Researcher: The target is formylmethanofuran dehydrogenase subunit C from Gemmatimonadota, possibly a single domain of it: MVGGEIVIRGNAGEDAGAGMRRGLVVVTGNAGRGTGRGMIAGTAVVFGQTGPDAGRWTKRGSIVACGPVARPATFRYACTYRPPHVRLLLLYLRERRGLDVADRWITGRYDRYSGDLAELGKGEMLQWAGE

The starting design is a 70-residue minibinder: FDEELIDEFKKLLEAAREAGFKGDPEMFENFYDNFETLAALFKDSPDEKLRKFVEKAFDEIEKEYEEFLR

How does it sit?

Modeller: Every structure and binding outcome here is computed, not measured. Binder helix 1 lies along target P84, H85, R87 and L88. Helix 2 packs against target H85, L88, L89 and Y92 and reaches a polar patch around target R60, S62, K122 and E124. Residues are the binder's unless marked as the target's.

Researcher: The start is our reference, and round one is E4->M/F42->I. E4 pairs with target R87, and F42 touches target Y92. How does the interaction change?

Modeller: It is predicted to be essentially unaltered, so the reference stays. M4 loses the salt bridge while I42 still meets target Y92, suggesting that neither that bridge nor the ring is essential.

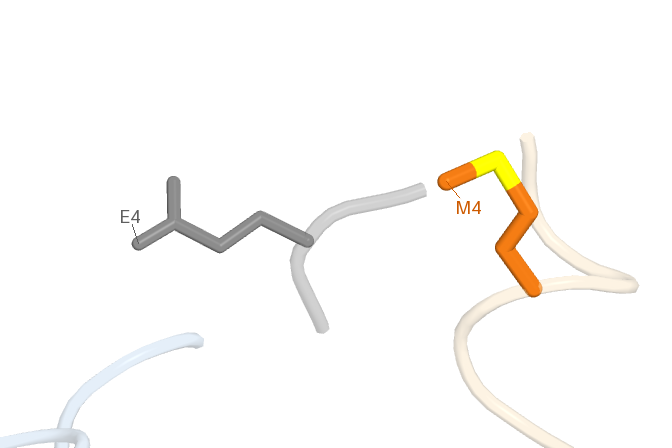
E4->M, with the old binder laid onto the new pose: old side chain gray, new orange, and target residues blue, though none is close enough here. In every panel, a dashed line is a polar contact in that particular model; the discussion ignores those that don't recur across predictions.

Researcher: Is F9->Y/D33->L a gain or a loss? F9 rests on target L88, and D33 pairs with target R60.

Modeller: A predicted loss. Both keep their neighbours, but leucine cannot balance arginine's charge. That may be the cost, although the added hydroxyl could contribute.

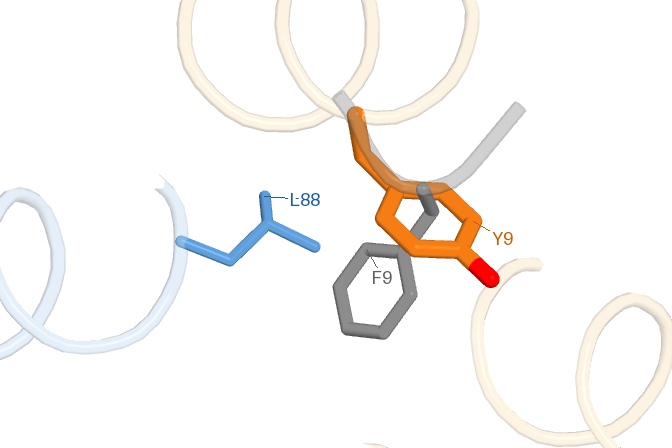
F9->Y beside target L88.

Researcher: Should I prioritize E8->Q/N30->Y/D33->W/L38->W? On the target, E8 and D33 pair with R87 and R60, N30 hydrogen-bonds to R112 and the K122 backbone, and L38 contacts H85, L88 and L89.

Modeller: No, predicted binding falls sharply, and no reliable pose emerges. Three bulky aromatics may crowd the interface just as two salt bridges disappear.

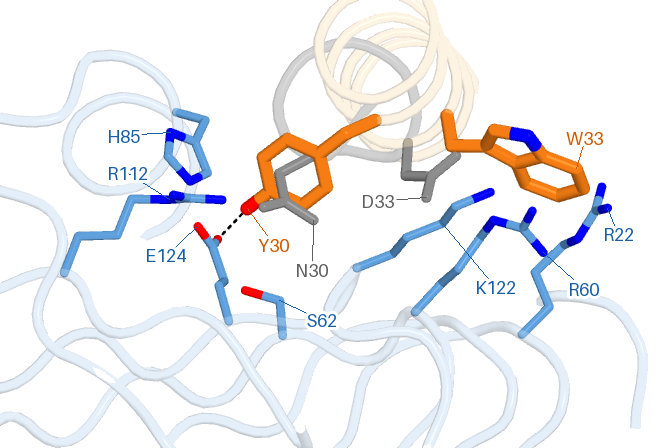
N30->Y/D33->W near target R60, R112, K122 and E124.

Researcher: What does F1->S/E26->A/M27->L/S45->A do to the interaction? F1 touches target L91 and E95, M27 touches target Y81 and R112, and the others only graze the surface.

Modeller: The modelled interaction is diminished. S1 makes a backbone hydrogen bond to target E95, and L27 keeps only target R112. These contacts don't single out a cause.

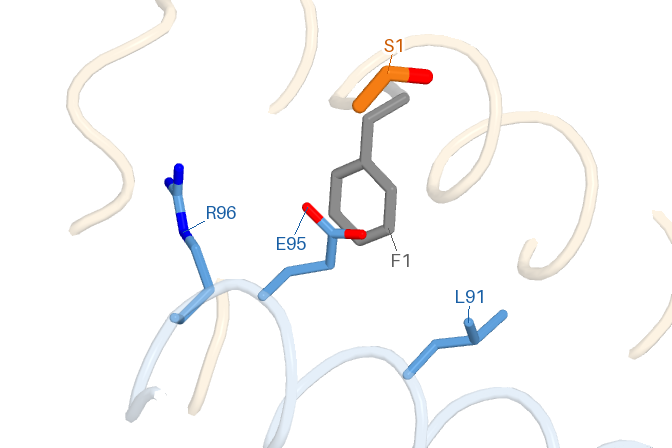
F1->S with target L91, E95 and R96.

Researcher: A15 just reaches target P84, and F42 lies against target Y92. Gain or loss for A15->L/F42->Y?

Modeller: A computed gain, making this the reference. L15 packs against target P84, while Y42 contacts target L88 and Y92 and hydrogen-bonds to the former's backbone. Extra nonpolar contact and a satisfied hydroxyl could both help.

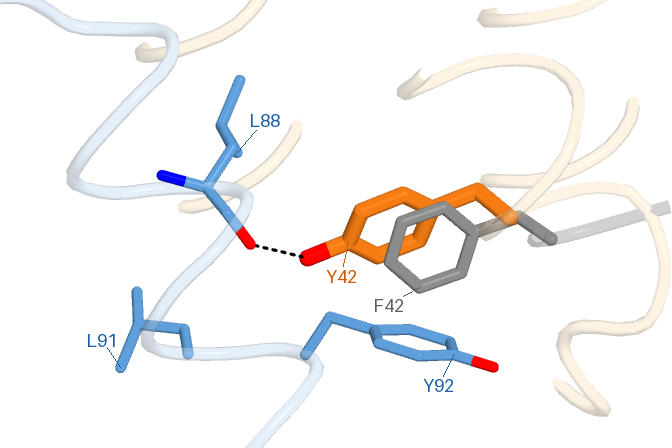
F42->Y with target L88, L91 and Y92.

Researcher: Does L15->M/N34->Y deserve priority? L15 covers target P84, and N34 now hydrogen-bonds to target S62, H85 and E124.

Modeller: Not particularly; expected binding is about unchanged, and the reference stays. M15 adds target Y81, and Y34 keeps the bond to target E124 while lying against target H85. Packing may offset the lost hydrogen bonds.

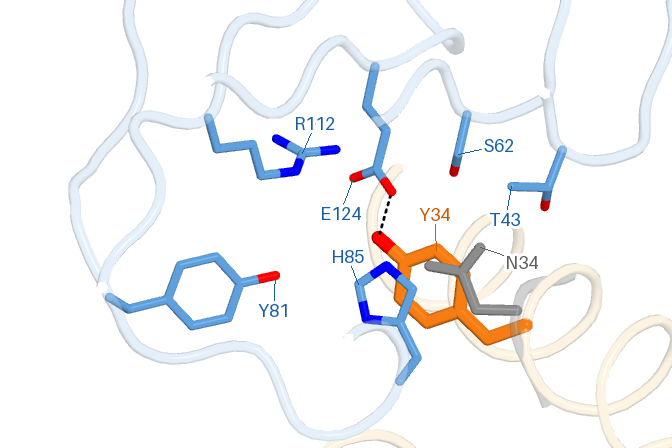
N34->Y among target S62, H85 and E124.

Researcher: L12 touches target H85, and T37 brushes target T43. How does L12->Y/T37->H alter the interaction?

Modeller: It is greatly diminished in the prediction. Y12 meets target P84 and H85, while H37 touches target L24 and hydrogen-bonds to target T43. These plausible contacts leave the drop unexplained.

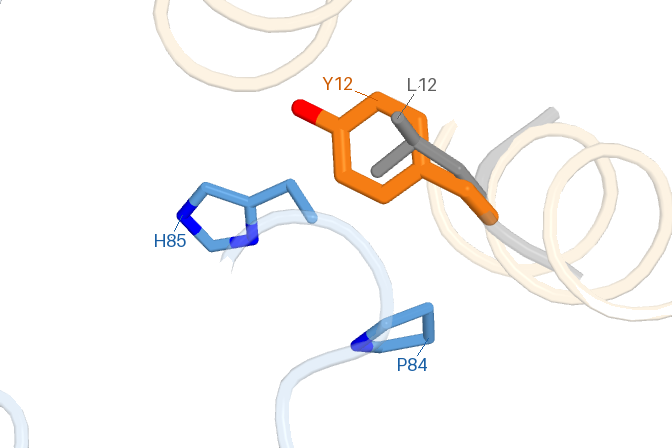
L12->Y beside target P84 and H85.

Researcher: Is L5->K/E8->D/K11->E/E26->A a gain or a loss? On the target, L5 skims L88 and L91, E8 pairs with R87, K11 touches P84, and E26 touches K122.

Modeller: A predicted gain, and all four carry forward. K5 lies along target L88 and L91 and pairs with target E95. D8 and E11 keep their predecessors' contacts, while A26 makes little contact. Lysine's hydrocarbon stem and charged tip seem well matched here, though its effect isn't isolated.

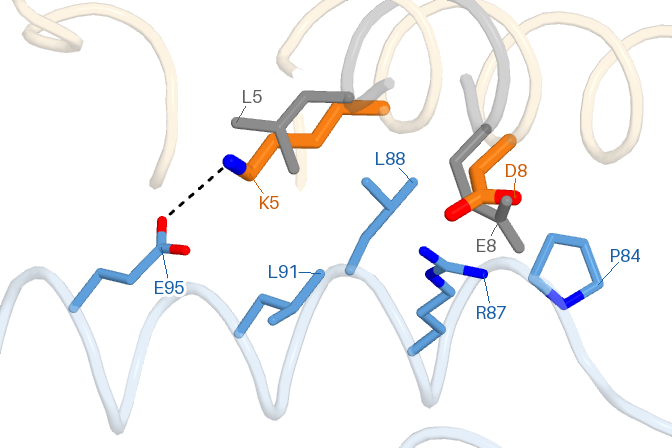
L5->K/E8->D with target P84, R87, L88, L91 and E95.

Researcher: Should I favor D8->E/F31->Y? D8 contacts target P84, R87 and L88, and F31 now only grazes target Y81.

Modeller: No, computed binding falls. Y31 hydrogen-bonds to target Y81, but E8 keeps only its salt bridge and K5 loses its contacts. Either replacement might be shifting helix 1.

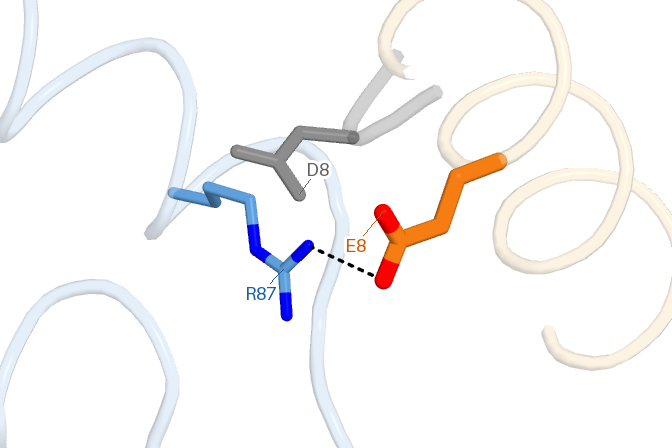
D8->E near target R87, with the old binder laid onto the new pose.

Researcher: E11 touches target P84, and E29 pairs with target R60 and K122. What happens to the interaction with E11->P/E29->A?

Modeller: It is predicted to weaken greatly. Neither new residue holds a steady contact. Proline probably disturbs helix 1, and alanine gives up two salt bridges.

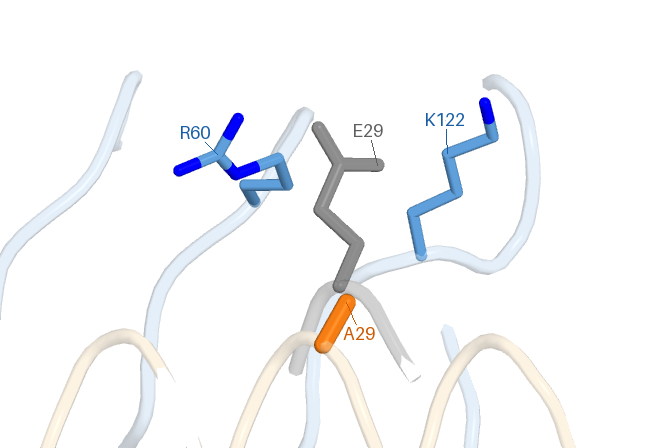
E29->A with target R60 and K122.

Researcher: Gain or loss for L15->V/N34->A? L15 sits on target P84, and N34 bonds to target S62, H85 and E124.

Modeller: A modelled loss. V15 has no steady contact, and A34 merely touches target H85. Both seem too short, and alanine's side chain cannot hydrogen-bond.

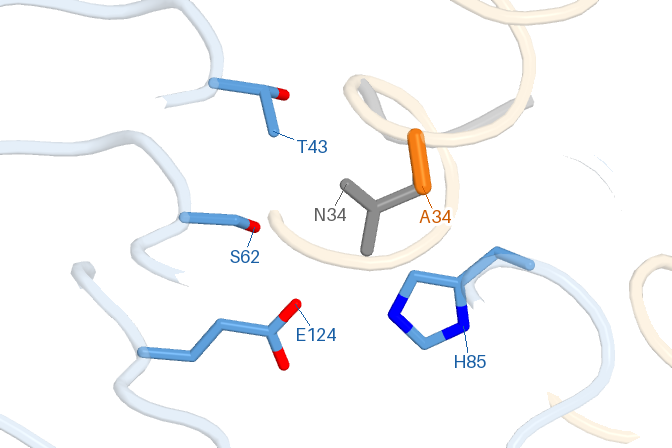
N34->A with target T43, S62, H85 and E124.

Researcher: M27 touches target R112, while K52 in helix 3 has no lasting contact. Is M27->L/K52->E worth prioritizing?

Modeller: Yes, predicted binding rises, and it becomes the reference. L27 only skims target R112, E52 stays out of contact, and F31 settles against target H85. The contacts offer no clear explanation.

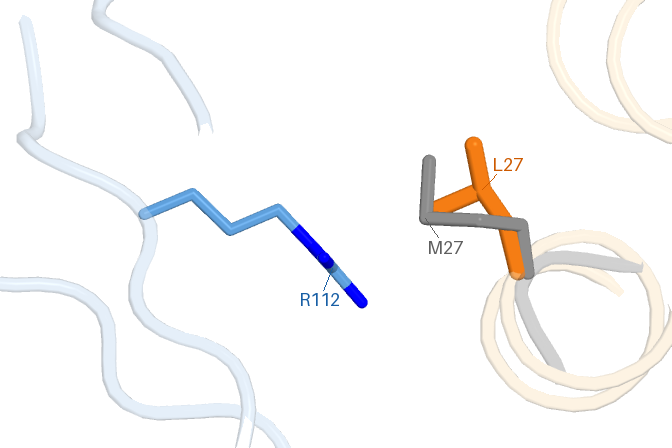
M27->L beside target R112.

Researcher: How does E29->D/L41->S affect the interaction? E29 bridges target R60 and K122, and L41 rests on target L24 and Y92.

Modeller: The computed interaction is much weaker, with no dependable pose. Serine removes hydrophobic bulk, and aspartate may be too short to reach both charges.

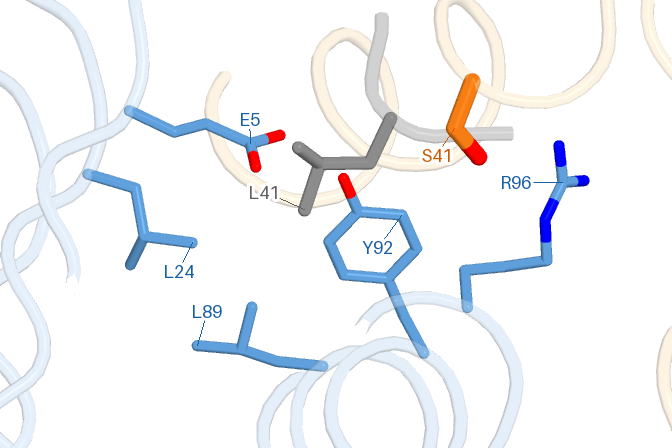
L41->S among target L24, L89 and Y92.

Researcher: K5 pairs with target E95, and N34 bonds to target S62, H85 and E124. Is K5->D/N34->D a gain or a loss?

Modeller: A large predicted loss, and the binder's placement becomes uncertain. Each aspartate would face a target glutamate, so repulsion is a likely cause.

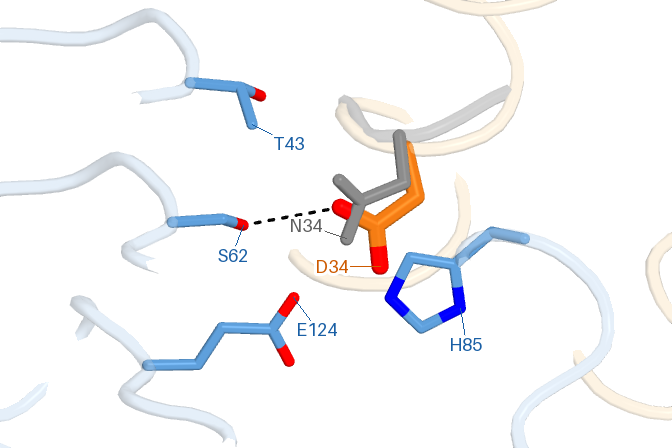
N34->D with target T43, S62, H85 and E124.

Researcher: Should I prioritize F9->V/F31->D? Those rings touch target L88 and H85, respectively.

Modeller: No, expected binding falls steeply, without a trustworthy pose. The rings may support the binder's own core as well as the interface, and burying aspartate is costly.

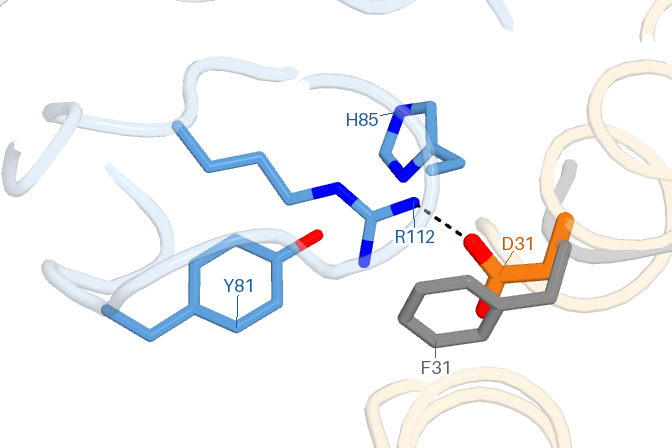
F31->D with target Y81, H85 and R112.

Researcher: How does K5->N/F9->Q/E29->L/Y42->R change the interaction? K5 pairs with target E95 and E29 with target R60 and K122, while F9 and Y42 share target L88.

Modeller: It is greatly diminished in the model, which finds no convincing pose. Losing salt bridges and aromatic packing together probably removes too much support.

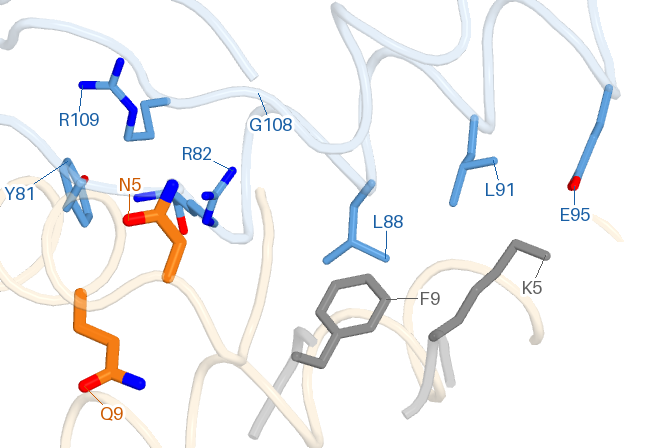
K5->N/F9->Q near target L88, L91 and E95, with the variant laid onto the earlier design's pose.

Researcher: Gain or loss for E11->K/A26->S/S45->A/K63->A? E11 touches target P84 and now pairs with target R87; the others make little or no contact.

Modeller: A computed loss. K11 keeps target P84 but not the salt bridge, and L12 and F31 each lose a contact. The charge reversal is a plausible but unproven cause.

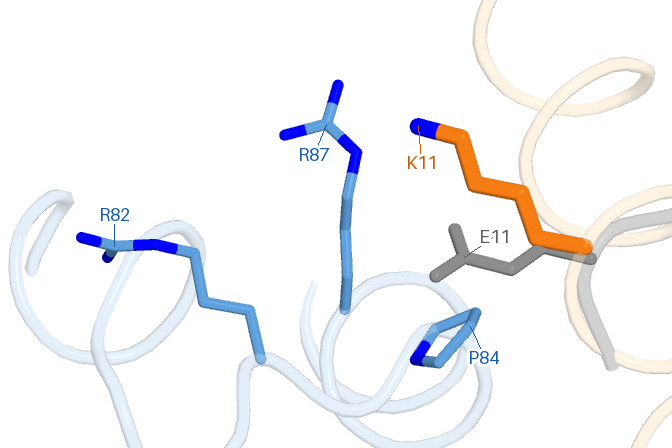
E11->K with target R82, P84 and R87.

Researcher: F1 now lacks a steady contact, and T37 brushes target T43. Does F1->S/T37->L merit priority?

Modeller: Yes, modelled binding rises, making this the reference. S1 stays free, L37 lightly touches target L24 and T43, and a few contacts elsewhere lapse, so contacts don't explain it. Leucine's greater preference for helices may help.

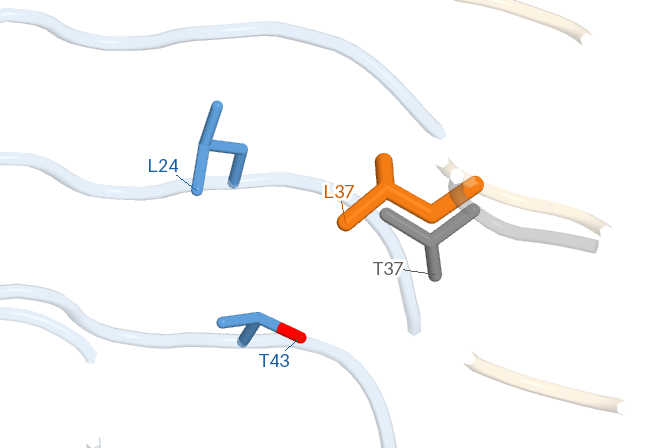
T37->L beside target L24 and T43.

Researcher: Neither Y32 nor E64 steadily touches the target. How does Y32->F/E64->I alter the interaction?

Modeller: It is predicted to weaken. Neither new residue makes steady contact, so any cause is probably indirect, perhaps through the binder's fold.

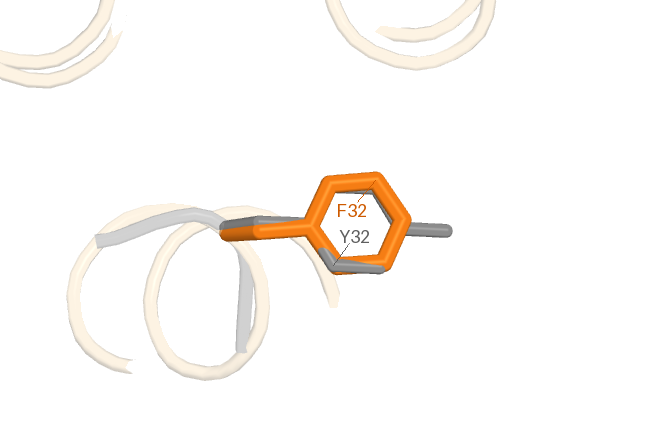
Y32->F, with no target residue close enough to draw.

Researcher: Which design is best overall?

Modeller: The reference from the F1->S/T37->L round, which also carries A15->L/F42->Y, L5->K/E8->D/K11->E/E26->A and M27->L/K52->E. Its predicted binding is far better than the start's, with a confidently modelled interface.

Its sequence is: SDEEKIDDFKELLELAREAGFKGDPALFENFYDNFELLAALYKDSPDEKLREFVEKAFDEIEKEYEEFLR

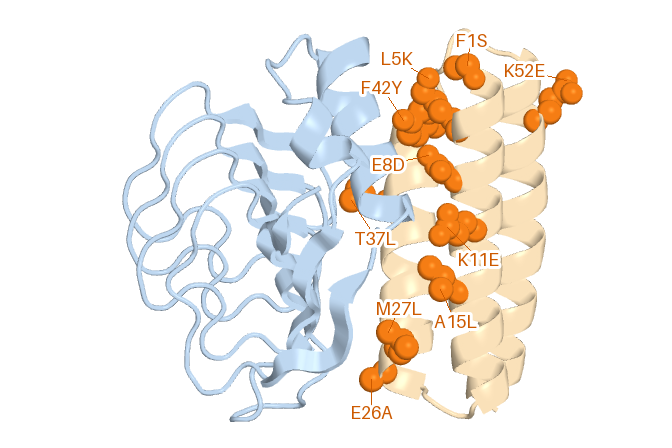
The final complex, with the target pale blue, the binder pale orange, and side chains that differ from the start as orange spheres.

Researcher: What does this target want from a binder?

Modeller: The predictions favor nonpolar cover over target P84, H85, L88 and Y92, supplied by F9, L12, L15, F31, L38 and L41, with Y42 adding hydrogen bonds to the target backbone. Around that, they favor complementary charges: K5 for target E95, D8 and E11 for target R87, E29 and D33 for the target's R60 and K122 patch, and E36 for target R22. Position 34 appears to want a neutral hydrogen-bond donor for target E124, with polar N30 nearby.

They disfavor acids facing target glutamates, small or polar residues at the hydrophobic anchors, proline within helix 1, and several bulky aromatics added to helix 2 at once. Since every round combines replacements, these preferences for individual positions remain inferences.